The site on methylated-DNA--[protein]-cysteine S-methyltransferase, a bacterial DNA repair protein, posed a mixed chemical problem. Small and hydrophobic side chains lay among polar amides and positive charges, so a binder had to cover nonpolar surface without stranding groups that prefer water. All structures and binding effects described here were predicted by computation, and none was measured.

Target sequence: MLLTVSTLPSPVGPLALACDAEGRLRGVSFGEGLAKVMRREYPDVALVDGETPEAMRVRLDAYFAGDQAALGCIPWSLDGAVAADGFQARVWRGLADIPAGLTISYGEMARRAGEPGAAQAAGVALNRNPIAVVLPCHRVVGADGAMVGFGGGLERKTWLLRHEGALLL

Starting minibinder: SYSFERFFLSLDDDDLEALLPDEVEDDPAFLEFFRQNKAALRARFLEENPGKGDDFDALVFFLQRLFEEFRRAQ

Each round mutated the template, meaning the best binder so far, and was compared with it.

Round 1 combined Y2Q, D14Y and D15Q. The binder's loop residue Tyr2 had rested against target Gly117 and Ala118. In helix 2, Asp14 had grazed target Lys36, Arg40 and Arg128, while Asp15 touched Val124 and formed a salt bridge with Arg128. The variant was predicted to bind far worse and was dropped. It could not be placed reliably on the target. Losing negative charge beside a basic patch may have contributed, though no mutation was isolated.

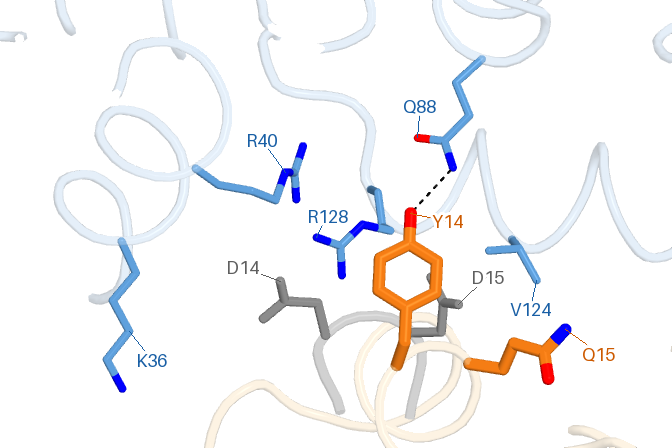
D14Y and D15Q near target Lys36, Arg40 and Arg128, with old side chains in gray, new ones in orange and target residues in blue. These views use one predicted model apiece and draw its polar contacts as dashes; the discussion ignores those that don't recur across predictions.

Round 2 made D54Y, at a loop aspartate that had only brushed target Gly117, Ala119 and Gln120. Predicted affinity stayed about the same, and so the template stood. The tyrosine merely skimmed Ala119 and Gln120, apparently finding little surface to bury.

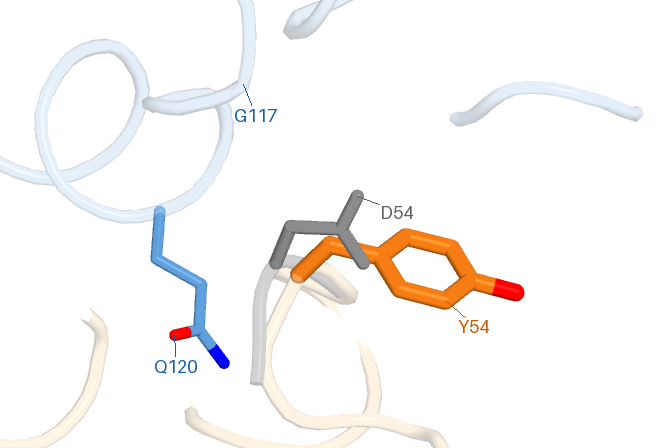
D54Y beside target Gly117 and Gln120.

In round 3, D12Y replaced a loop aspartate that had paired with target Arg128. This was predicted to weaken binding and was not kept. Tyr12 made no lasting contact, and binder Leu19 lost target Val124, although binder Asp54 gained contacts with target Gly117 and Ala119. The missing salt bridge was the likeliest cost.

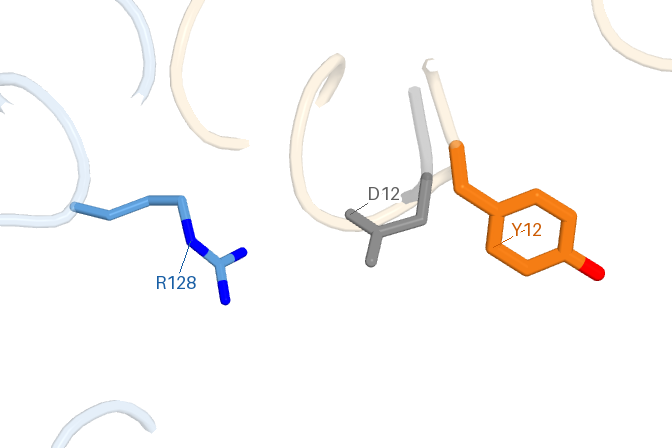
D12Y with target Arg128.

Round 4 tried L19I in helix 2, where the leucine had lain against target Val124 and Asn127. The modelled interface improved, and this became the template. Ile19 retained only Asn127 in this model, so the contacts did not explain the gain.

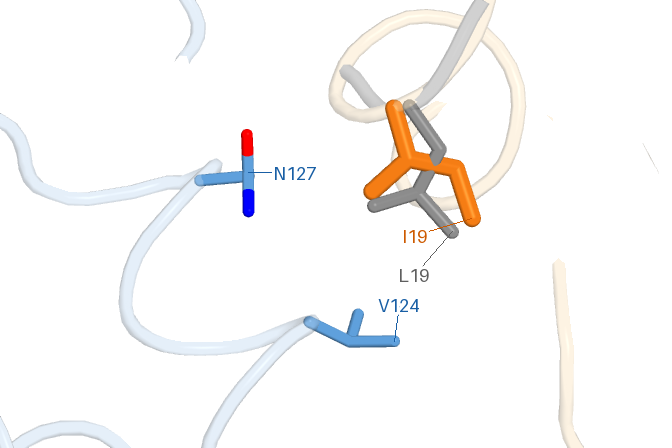
L19I next to target Val124 and Asn127.

Round 5 introduced A43R in helix 4, at an alanine with no persistent target contact. Predicted binding was essentially unchanged, and the mutation was left behind. The arginine also failed to engage the target, as would suit a position outside the interface.

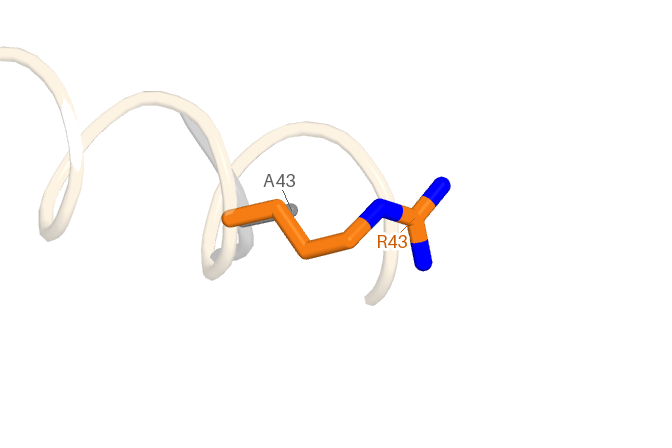
A43R, with no target residue close enough to draw.

Round 6 brought together D54E, F56W and D57N. Binder Asp54 had been in marginal contact with the target. In helix 5, Phe56 had nestled against target Tyr106, Gln120, Gly123 and Val124, and Asp57 had touched Val148. Predicted affinity decreased, leaving the template in place. Glu54 met Gly117, Asn57 kept Val148, and Trp56 held the phenylalanine's partners while adding a hydrogen bond to Tyr106. Binder Ile19, however, lost target Asn127. The bulkier indole may have shifted the fit, but these mutations could not be separated.

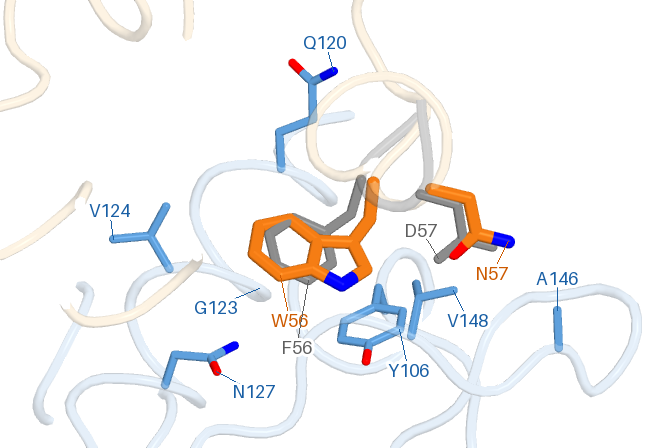
F56W and D57N among target Tyr106, Gln120, Gly123, Val124 and Val148.

Round 7 tested F7L in helix 1, where the ring had covered target Gln120, Ala121 and Val124. The mutation was predicted to impair binding severely and was discarded. Leucine reached the same residues, and binder Asp14 gained a salt bridge to target Lys36. Elsewhere, binder Tyr2, Asp15 and Glu25 lost their contacts with target Ala118, Val124 and Lys36, respectively. A broad, flat ring probably seated the binder in a way that leucine could not.

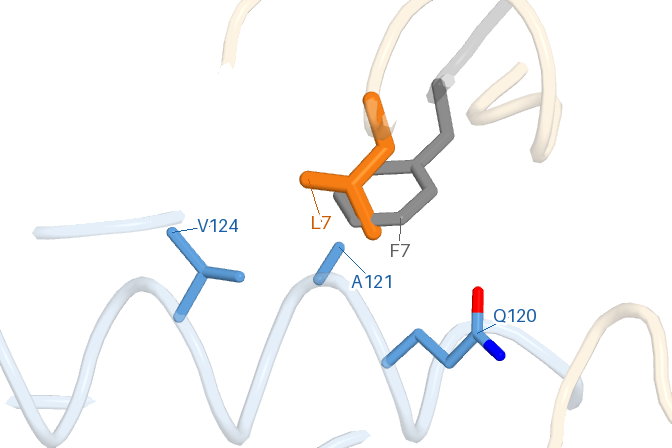
F7L against target Gln120, Ala121 and Val124.

Round 8 combined F4L, D14A and F56E. Binder Phe4, in helix 1, had leaned on target Gln120. Asp14 in this template touched target Arg40 and paired with Arg128, while Phe56 occupied its patch around Gly123. The modelled interface deteriorated sharply, and the set was rejected. No dependable bound arrangement emerged. Burying a carboxylate at position 56 would plausibly be costly, though losing the other ring or the salt bridge could also have mattered.

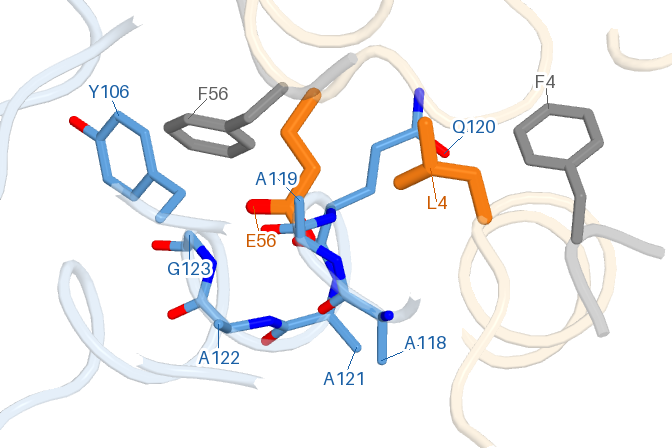
F56E and F4L laid onto the earlier design's pose, near target Tyr106, Gln120 and Gly123.

In round 9, G53D changed a loop glycine that had just reached target Gln120. The variant was predicted to bind better and took over as the template. Asp53 made the same faint contact, leaving the gain unexplained. A less flexible loop or attraction to the basic target surface were possibilities.

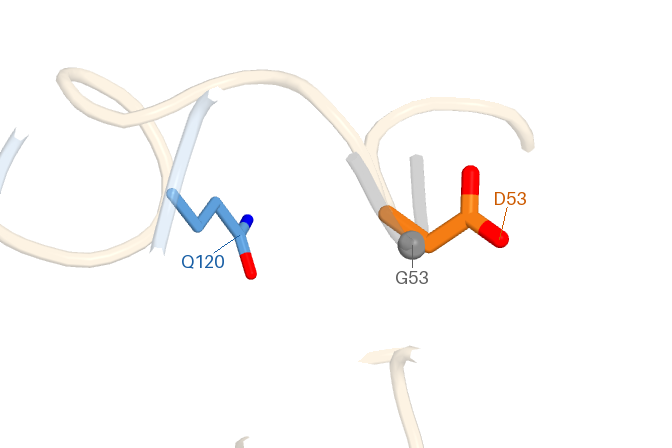
G53D near target Gln120.

Round 10 applied F7Q, D15E and D57S. Binder Phe7 had spanned target Gln120, Ala121 and Val124, Asp15 had engaged Val124 and Arg128, and Asp57 had met Val148. Together the mutations were predicted to weaken binding, and none was retained. Gln7 hydrogen-bonded to the target backbone at Gly117, Gln120 and Ala121 but left Val124. Glu15 gained a hydrogen bond to target Gln88, and Ser57 kept Val148. Neither Glu15 nor binder Asp12 now formed a salt bridge with Arg128. The new hydrogen bonds seemingly did not repay the lost ring and charge pairs.

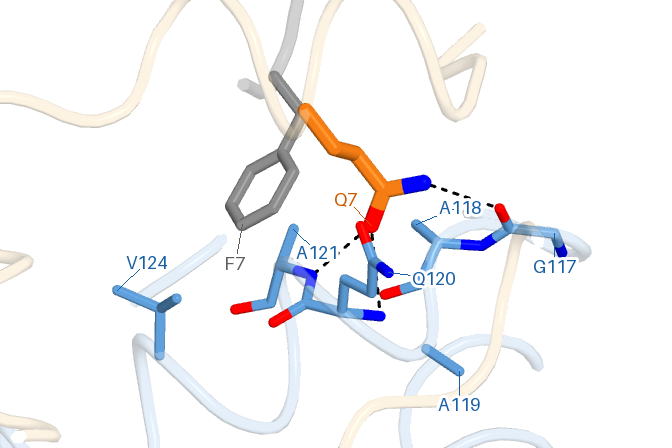
F7Q with target Gly117, Gln120, Ala121 and Val124.

Round 11 made F7H, E17R and F61V. Besides the Phe7 ring over target Gln120, Ala121 and Val124, these replaced Glu17 in helix 2, which had paired with target Lys36, and Phe61 in helix 5, which had touched Val148. Predicted affinity decreased steeply, so the template stayed. His7 kept the ring's partners, but Arg17 and Val61 both lost hold of the target. Charge reversal beside Lys36, a shorter reach at 61 and a more polar ring at 7 could each have played a part.

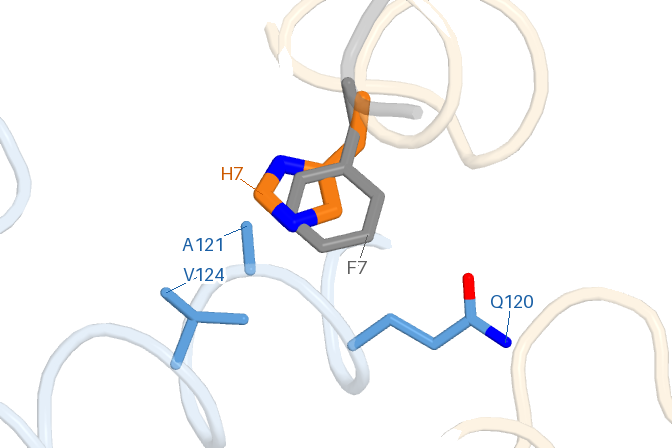
F7H facing target Gln120, Ala121 and Val124.

Round 12 joined A29G in helix 4 with D57H and F67W in helix 5. Of the old residues, only Asp57 had consistently touched the target, at Val148. The trio was predicted to strengthen binding and was carried forward. His57 spread across target Tyr106, Ala146, Met147 and Val148, while Gly29 and Trp67 stayed off the interface. The imidazole may have covered this largely nonpolar patch better than a carboxylate, although it was never tested alone.

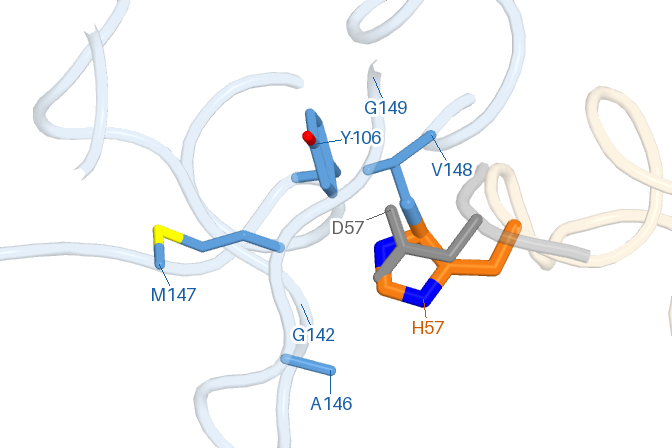
D57H among target Tyr106, Ala146, Met147 and Val148.

Round 13 combined R6S in helix 1, R42A in helix 4 and Q64L in helix 5, none at a residue with a sustained target contact. Predicted affinity increased, and all were adopted. Leu64 settled against target Phe150, whereas Ser6 and Ala42 remained unengaged. The hydrophobic contact may have helped, but so might shedding arginines opposite a basic surface.

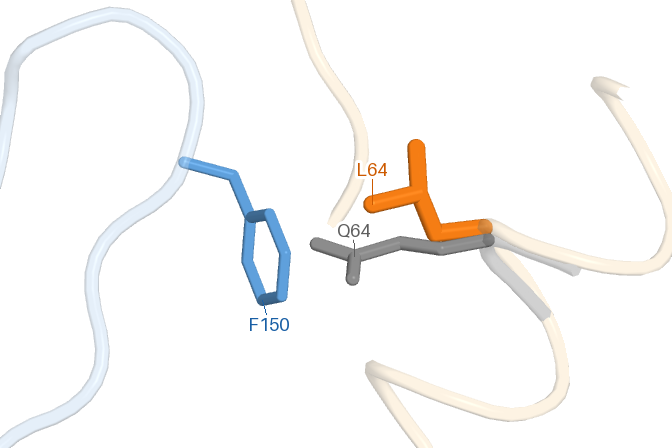
Q64L beside target Phe150.

Round 14 tried Y2V, D14Y and D15E. Binder Tyr2 had lain along target Gly117, Ala118 and Ala121, Asp14 had paired with Arg40, and Asp15 had engaged Val124 and Arg128. This variant was predicted to bind much worse and was set aside. Val2 scarcely reached target Glu115 and Gly117. Tyr14 contacted Lys36, Arg40 and Arg128 but had no charge to pair with them, and binder Asp12 took up Arg40. Glu15 preserved its partners and added Gln88, suggesting that the cost lay more at positions 2 and 14.

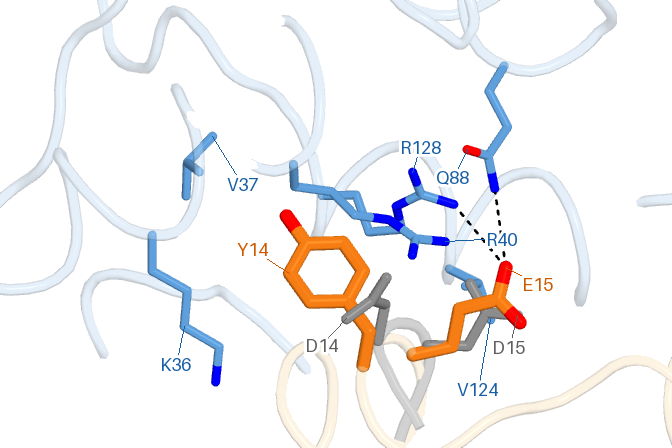
D15E and D14Y near target Lys36, Arg40, Gln88, Val124 and Arg128.

Round 15 made D12Y, D54N and F56M. Binder Asp12 had paired with target Arg128, Asp54 had touched Gly117 and hydrogen-bonded to the Ala119 backbone, and Phe56 had contacted Tyr106, Gln120, Gly123 and Val124. The modelled interface deteriorated greatly, and the template was kept. Asn54 added a backbone hydrogen bond to Ala118, but Tyr12 only grazed Arg128, Met56 missed Val124, and binder Glu17 lost target Lys36. Since D12Y alone had been unfavorable in an earlier template, it probably accounted for part of the decline.

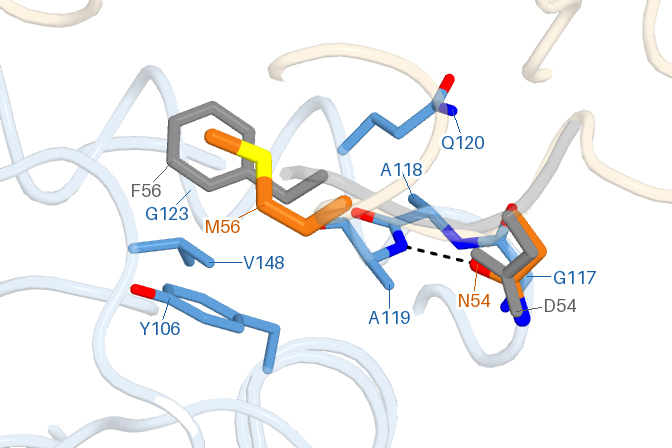
F56M and D54N with target Tyr106, Gly117, Ala118, Ala119, Gln120 and Gly123.

The best design came from round 13 and was predicted to bind far better than the start. It carried R6S, L19I, A29G, R42A, G53D, D57H, Q64L and F67W.

Final sequence: SYSFESFFLSLDDDDLEAILPDEVEDDPGFLEFFRQNKAALAARFLEENPGKDDDFHALVFFLLRLWEEFRRAQ

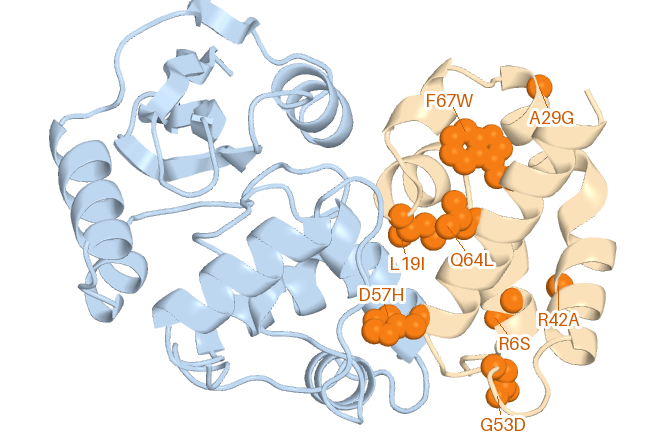
The whole final complex, with the target pale blue, the binder pale orange and side chains that differ from the start as orange spheres.

The predictions favored an aromatic center, with binder Phe7 and Phe56, flanked by Tyr2 and Phe4, covering the target from Gly117 to Val124. They favored acids at binder positions 12, 14, 15, 17 and 25, facing target Lys36, Arg40 and Arg128. Isoleucine was preferred to leucine at 19, and aspartate to glycine at 53. The best design also placed His57, Val60, Phe61 and Leu64 along the target's stretch from Ala146 to Phe150, although support for His57 and Leu64 came only from combined mutations.

The clearest changes to avoid were leucine at binder position 7 and tyrosine at 12. Every other variant that replaced Phe7 or Phe56, or removed an acid facing the basic patch, was also predicted to bind worse, even when it gained hydrogen bonds.